Biochemist: What is the target, and where does the binder sit?

Structural biologist: It is a CBM-cenC domain-containing protein from Aspergillus, possibly just one domain of it. A two-helix minibinder lies across its strands and neighbouring loops. All structures and binding outcomes here are computed, and none is measured.

Biochemist: The target sequence is: MPCNDINNFSFEHDFDYWCPAENPLTTSWVQSGTAYAGEKFLAVATTPTTPIGIVSQDLFWLDDETPYELTVQVRLVEPFGAVEDGCTVSAHLGEQEIAAEVLKSTEGDWTALTGSIQPSARNLTFSLMAACGFGAHASEELQGQVQWDEVLFGPLCD

The starting binder is: MSKEAADIALEIIFALFRIKRYLYKLKEESGGGDEEIEENLEKIEKLIKEAIKLYFRLQNENQ

Predicted structure:
Amino acid sequence: MPCNDINNFSFEHDFDYWCPAENPLTTSWVQSGTAYAGEKFLAVATTPTTPIGIVSQDLFWLDDETPYELTVQVRLVEPFGAVEDGCTVSAHLGEQEIAAEVLKSTEGDWTALTGSIQPSARNLTFSLMAACGFGAHASEELQGQVQWDEVLFGPLCD
Amino acid sequence: MSKEAADIALEIIFALFRIKRYLYKLKEESGGGDEEIEENLEKIEKLIKEAIKLYFRLQNENQ
């Protein structure tokens, strides 16, 4: 029984299996650098005019009678000092929220977002969302990033 | 069709965040403590959460 249903969970194969929201105002990419694991990670740009970014993957053959556990690594990159409300980072399975946190800083390091959910159907879209609340004084040129790596989501395995 | 609906929901979310930023600007201009401004900030936060839920519902209907 696999412990992780997420394909390309560490982004080492770029965007394979992943689909960003198609609204042209959102920007995401896979970047090489100091990843949580491997060499690459997903980056989502956040700005005062495009404060939310969503990247998704369709999942199939889910077991809708078993709880699934999520662990995913998230990192915030400067300039989040200008983000007055912090960034809400969340994961969703279909329309249900698996987990959410409001983060003002990760101190330049990775922090885990964790949660548990029982799938409501056998085929559902898994999504990662980042939404940042920029304050009154944020410059329109200000850009931050919410970064994701090591997306682990699956039923408990021994 | 539901894919275009999800894209529209995302644009709604962008607009709500823009309104929220303007409410923060208004709060600052008023010196803080205005109950109507604070009530509207709470309402916009609720609308943002509902719009995010709507986005995911519409996205899921595309599957």

What about E28D, in the binder's first helix?

Structural biologist: Glu28 hydrogen-bonds to and rests against target His137. Computed binding is unchanged. The shorter aspartate loses the packing but keeps the hydrogen bond, which may suffice.

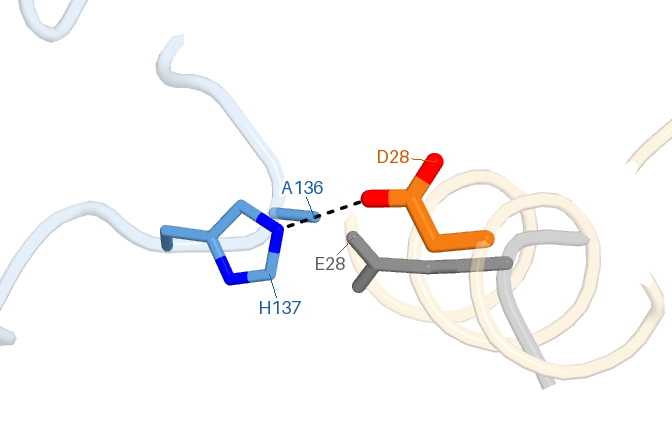
E28D near target Ala136 and His137, with the old side chain gray, the new one orange and target residues blue. Here and below, any dashes link polar atoms that lie close in one sampled model; only those that persist from model to model count as bonds in the text.

Biochemist: And E11M with R57K?

Structural biologist: Glu11 grazes target Asn23, while Arg57, in the second helix, leans on target Glu95. The modelled interface holds steady. Met11 makes no lasting contact, and lysine takes over arginine's packing.

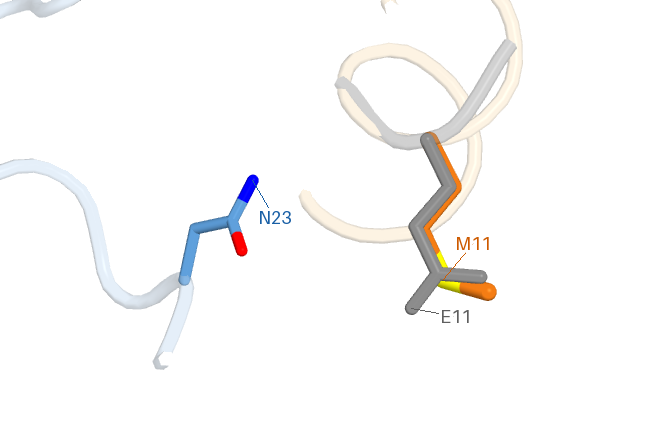
E11M near target Asn23.

Biochemist: How do E45N and F56S fare?

Structural biologist: Both are in the second helix. Glu45 lies near the like-charged target Asp85, and Phe56 sits against target Ile54, His92, Ser127 and Met129. This mutant is predicted to bind far more weakly, with no reliable placement on the target. Losing a large hydrophobic ring is the likelier cause, though the pair cannot separate the two effects.

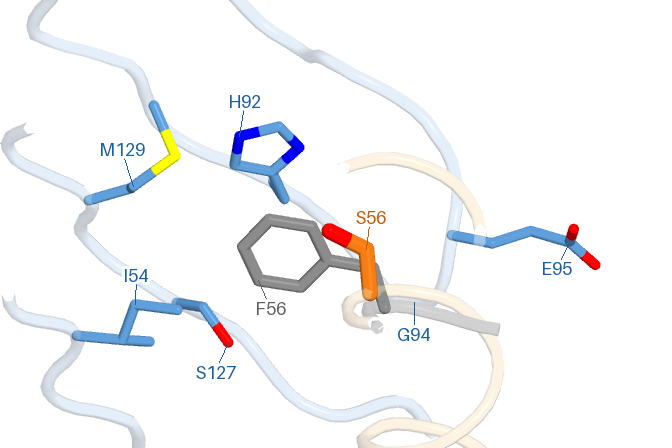
F56S, laid onto the earlier design's pose, near target Ile54, His92, Ser127 and Met129.

Biochemist: What about E39K with L58Y?

Structural biologist: Neither second-helix residue has a stable target contact. Computed binding stays level. The replacements make none either, and small contact losses at binder Phe14 and Gln63 seem tolerated.

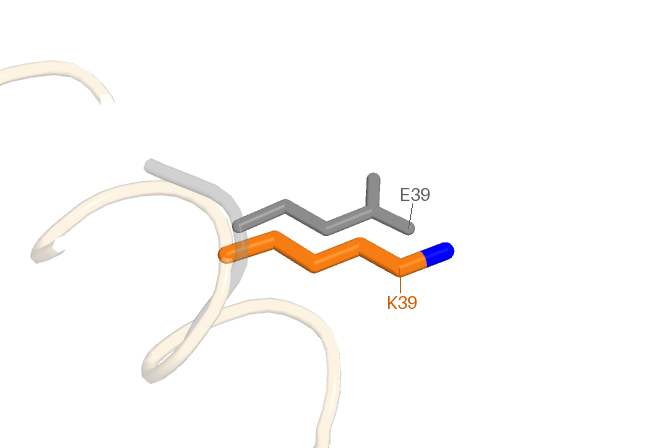
E39K, with no target residue close enough to draw.

Biochemist: And I52M with Q63L?

Structural biologist: Binder Ile52, in the second helix, touches target Ile52 and Met129. The terminal Gln63 packs against target Asn123 and Leu124 and hydrogen-bonds to Leu124 and Thr125. Predicted binding is much the same. Methionine keeps both partners, while leucine trades the hydrogen bonds for added packing on target Asp58 and Phe60, perhaps an even exchange.

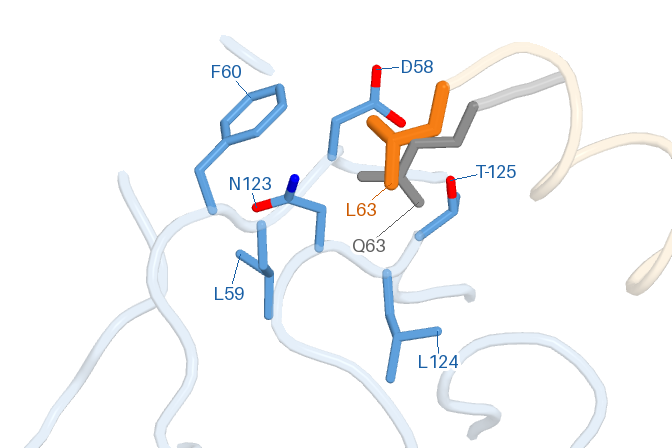
Q63L near target Asp58, Phe60, Asn123, Leu124 and Thr125.

Biochemist: What does N60Q do?

Structural biologist: Asn60, late in the second helix, touches target Gly94. Computed binding goes up, making this mutant the current lead. Glutamine keeps that contact, packs against target Leu124 and hydrogen-bonds to the Thr125 backbone. Its extra methylene probably brings the amide within reach of the strand.

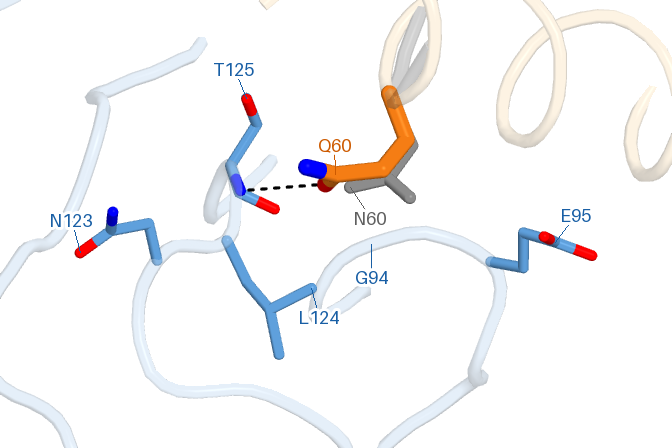
N60Q near target Gly94, Leu124 and Thr125.

Biochemist: On that background, what about F14I with E28K?

Structural biologist: Phe14, in the first helix, covers target Leu25, Thr26, Thr50, Pro51 and Ile52, while Glu28 engages His137. The modelled interface is about as good, so the current lead stays. Isoleucine retains only target Leu25 and Ile52, suggesting the ring is dispensable. Lysine still hydrogen-bonds to His137, so either charge appears acceptable.

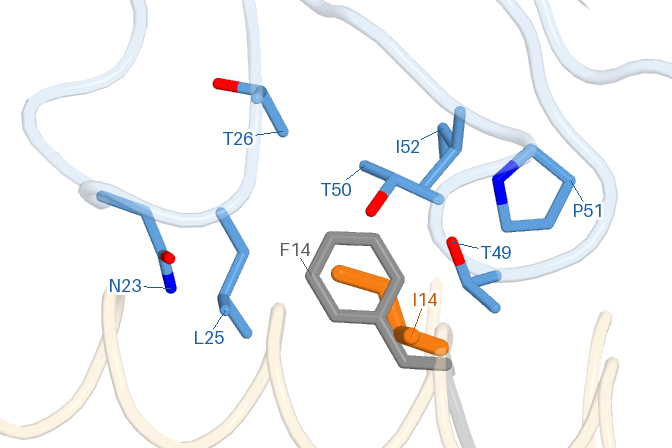
F14I near target Leu25, Thr26, Thr50, Pro51 and Ile52.

Biochemist: And E28D with K43E?

Structural biologist: Glu28 meets target His137, and second-helix Lys43 has no lasting partner. Computed binding barely moves. Aspartate again preserves the hydrogen bond, and the reversed charge at 43 stays clear of the target.

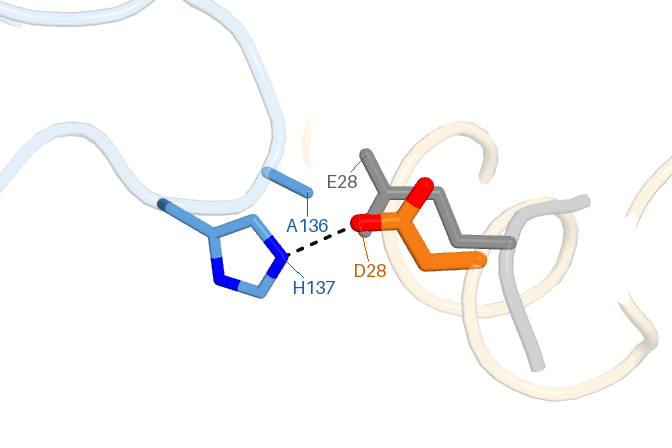
E28D near target Ala136 and His137.

Biochemist: How about Y24A with L58Y?

Structural biologist: Tyr24, in the first helix, packs against and hydrogen-bonds to target Asp85, whereas Leu58 is off the interface. The mutant is predicted to bind about as tightly. Alanine only brushes target Ala136 and Tyr58 finds no partner, so the Asp85 hydrogen bond seems expendable.

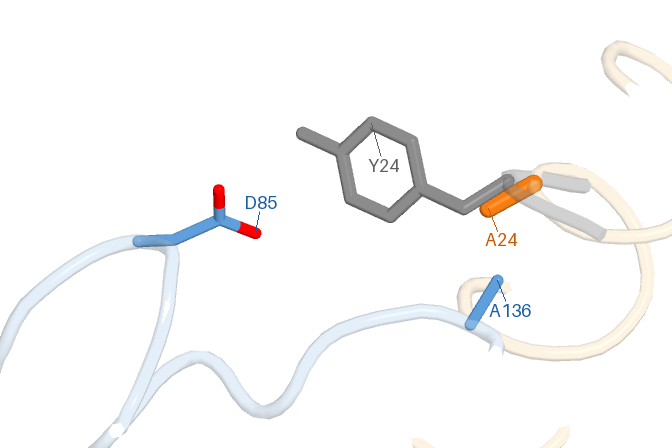
Y24A near target Asp85 and Ala136.

Biochemist: And A5K?

Structural biologist: Ala5, early in the first helix, has no steady target contact. Computed binding is unaffected. Lysine has none either, which probably explains the indifference.

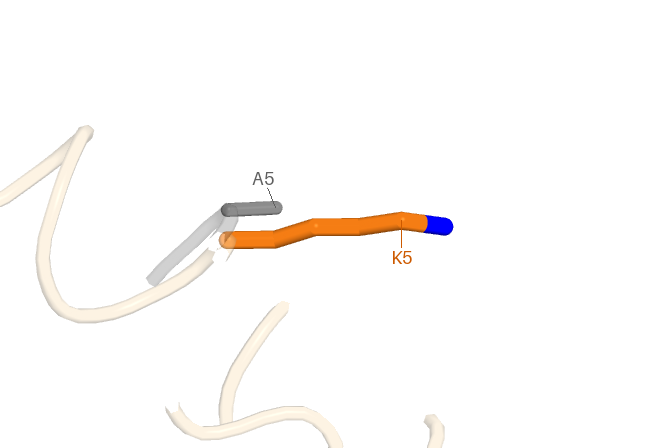
A5K, with no target residue close enough to draw.

Biochemist: What happens with L10F and F14I?

Structural biologist: Leu10, a helical turn before Phe14, touches target Asn23, while Phe14 covers the patch around target Pro51. The modelled interface improves, and both substitutions enter the current lead. Phe10 spreads over target Ala21, Asn23, Thr26, Ile52 and Ile54, while Ile14 keeps only Leu25. The ring may fit that hydrophobic surface better from position 10, but neither substitution appears alone.

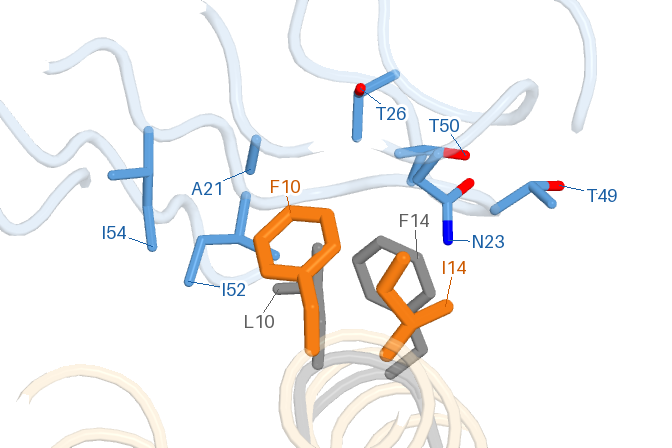
L10F and F14I near target Ala21, Asn23, Thr26, Ile52 and Ile54.

Biochemist: And I52V with Q60R?

Structural biologist: Binder Ile52 now touches target Met129. Gln60 packs against target Gly94 and Leu124 and hydrogen-bonds to the Asn123 and Thr125 backbones. Computed binding goes down. Valine keeps Met129, but arginine retains only Leu124, and binder Gln59 loses its bond to target Ser56. The missing hydrogen bonds are a plausible cause, although valine could contribute.

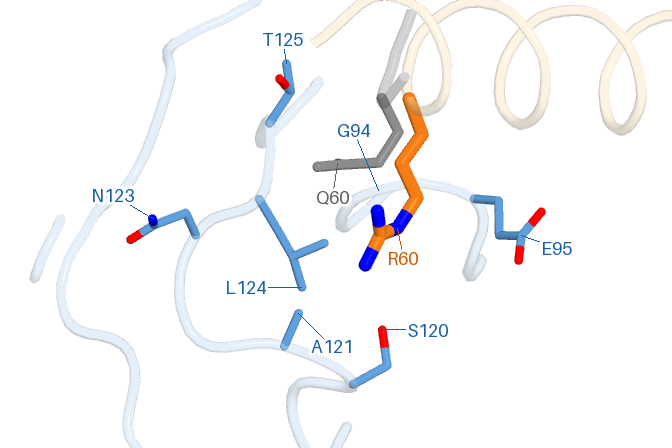
Q60R near target Gly94, Asn123, Leu124 and Thr125.

Biochemist: What about F56A?

Structural biologist: Phe56 still lies against target Ile54, His92, Ser127 and Met129. The modelled interface deteriorates sharply. Alanine merely grazes target Gly94 and Glu95. This substitution isolates the position and, like the serine mutant, suggests that a small side chain leaves a crucial patch uncovered.

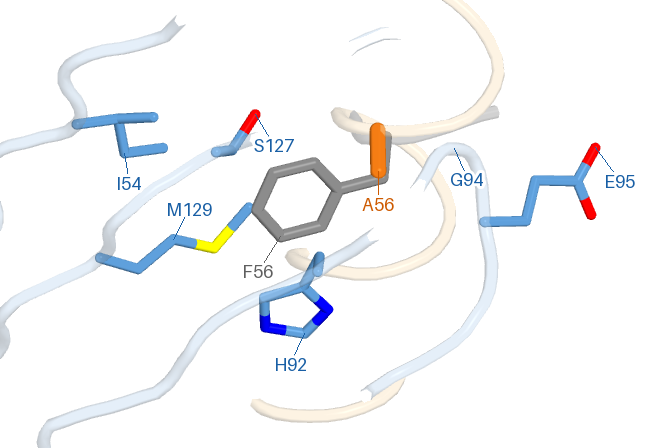
F56A near target Ile54, His92, Ser127 and Met129.

Biochemist: And Y24E with E45M?

Structural biologist: Tyr24 hydrogen-bonds to target Asp85, and Glu45 sits near that same acid. The mutant is predicted to bind more tightly and becomes the current lead. Met45 has no stable contact, and binder Lys25 gains a salt bridge to target Glu140. That and removing the repulsion at 45 may help. However, Glu24 now puts its own negative charge near Asp85, and binder Lys20 loses its salt bridge there, so the contacts explain the gain only partly.

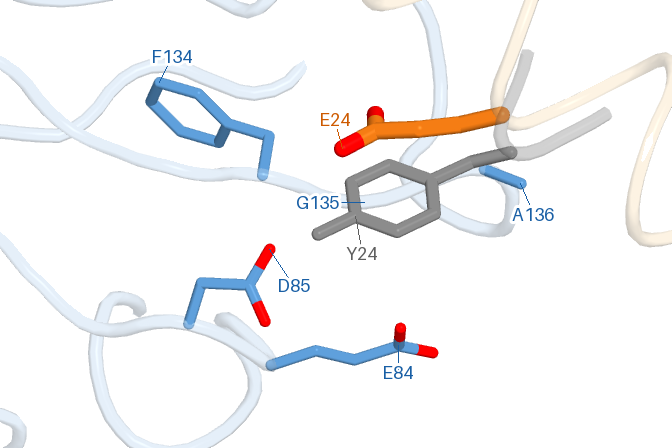
Y24E near target Glu84, Asp85 and Ala136.

Biochemist: What does K25R do?

Structural biologist: Lys25, in the first helix, rests on target Ala136 and pairs with Glu140. Computed binding holds level. Arginine does both jobs, so either long, positive side chain seems suitable.

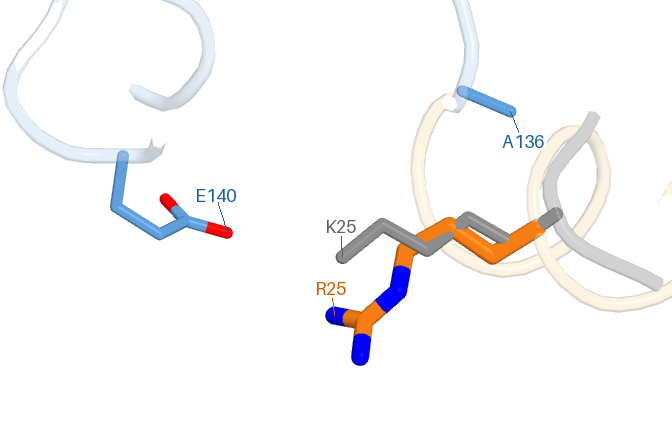
K25R near target Ala136 and Glu140.

Biochemist: And E24L?

Structural biologist: Glu24 is close to the like charge of target Asp85. The modelled interface is essentially unchanged. Leucine removes that repulsion but only skims target Phe134 and Ala136. Together with the alanine mutant, this suggests a permissive position.

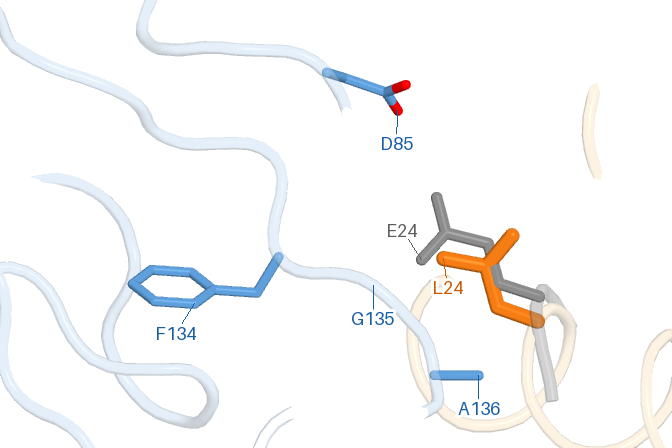
E24L near target Asp85, Phe134 and Ala136.

Biochemist: How about A6E?

Structural biologist: Ala6, early in the first helix, makes no lasting target contact. Computed binding goes up, and Glu6 joins the current lead. It makes no steady contact either, so the contacts offer no explanation.

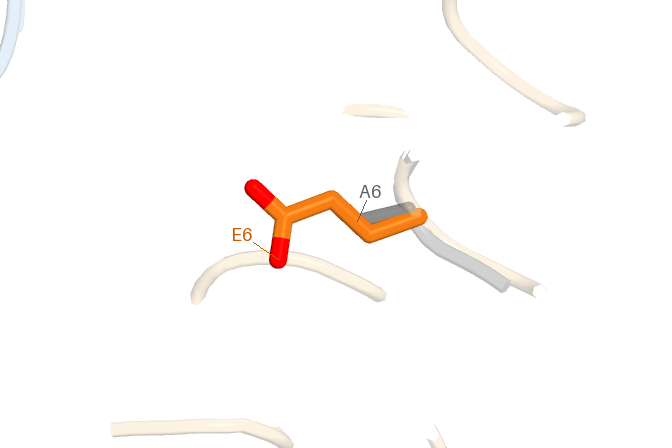
A6E, with no target residue close enough to draw.

Biochemist: And F10Y with R18K?

Structural biologist: Phe10 lies on target Ala21, Ile52 and Ile54, while first-helix Arg18 packs against target Thr49 and hydrogen-bonds to its backbone. This mutant is predicted to bind more weakly. Tyrosine adds contacts, including hydrogen bonds to target Thr26 and the Ile52 backbone, but lysine lets go of Thr49. That loss, or the cost of burying a hydroxyl, could outweigh the additions.

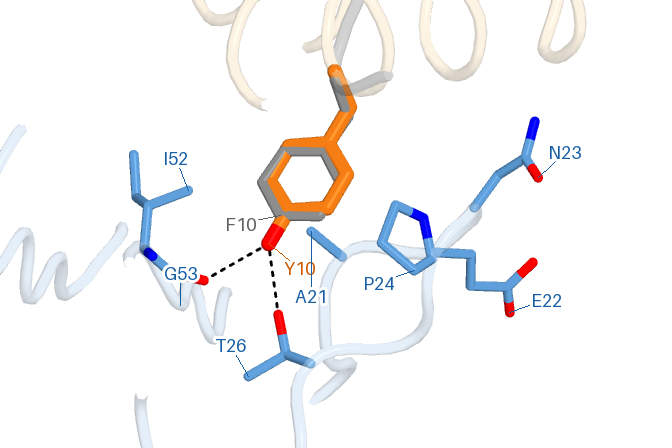
F10Y near target Ala21, Asn23, Thr26 and Ile52.

Biochemist: Which design is best overall?

Structural biologist: It carries A6E, L10F, F14I, Y24E, E45M and N60Q, and is predicted to bind far more tightly than the start, with a confidently modelled interface.

Its sequence is: MSKEAEDIAFEIIIALFRIKRYLEKLKEESGGGDEEIEENLEKIMKLIKEAIKLYFRLQQENQ

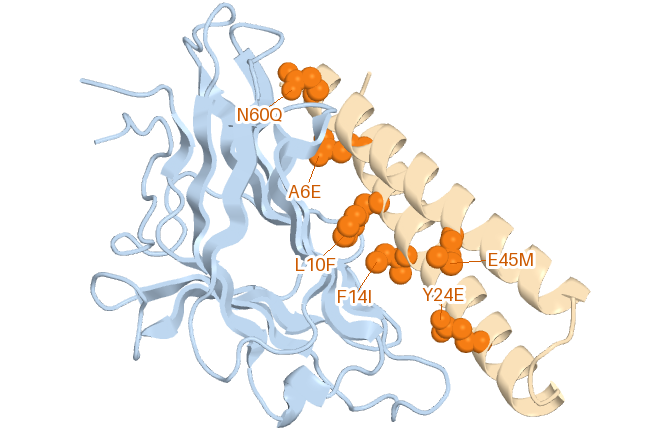
The final complex, with the target pale blue, the binder pale orange and side chains that differ from the start as orange spheres.

Biochemist: So what does this target want from a binder?

Structural biologist: The predictions favor hydrophobic cover over the strands around target Ile52 and Ile54. Binder Phe56 has the clearest support, joined by Phe10, with Ile13, Phe17, Ile52 and Tyr55 packing alongside. At the second helix's end they favor glutamine at 60, reaching the backbone of target Asn123 and Thr125, beside Gln59's hydrogen bonds to target Ser56 and Ser127.

Along the loops, the favored design has Arg18 at target Thr49, positive residues at 21 and 25 facing target Glu140, and a hydrogen-bonding side chain at 28 for target His137. Binder positions 14, 24 and 63 tolerate some variety, and Glu6 is favored for no evident reason. The predictions argue most strongly against a small residue at 56, and also against the pairs I52V with Q60R and F10Y with R18K.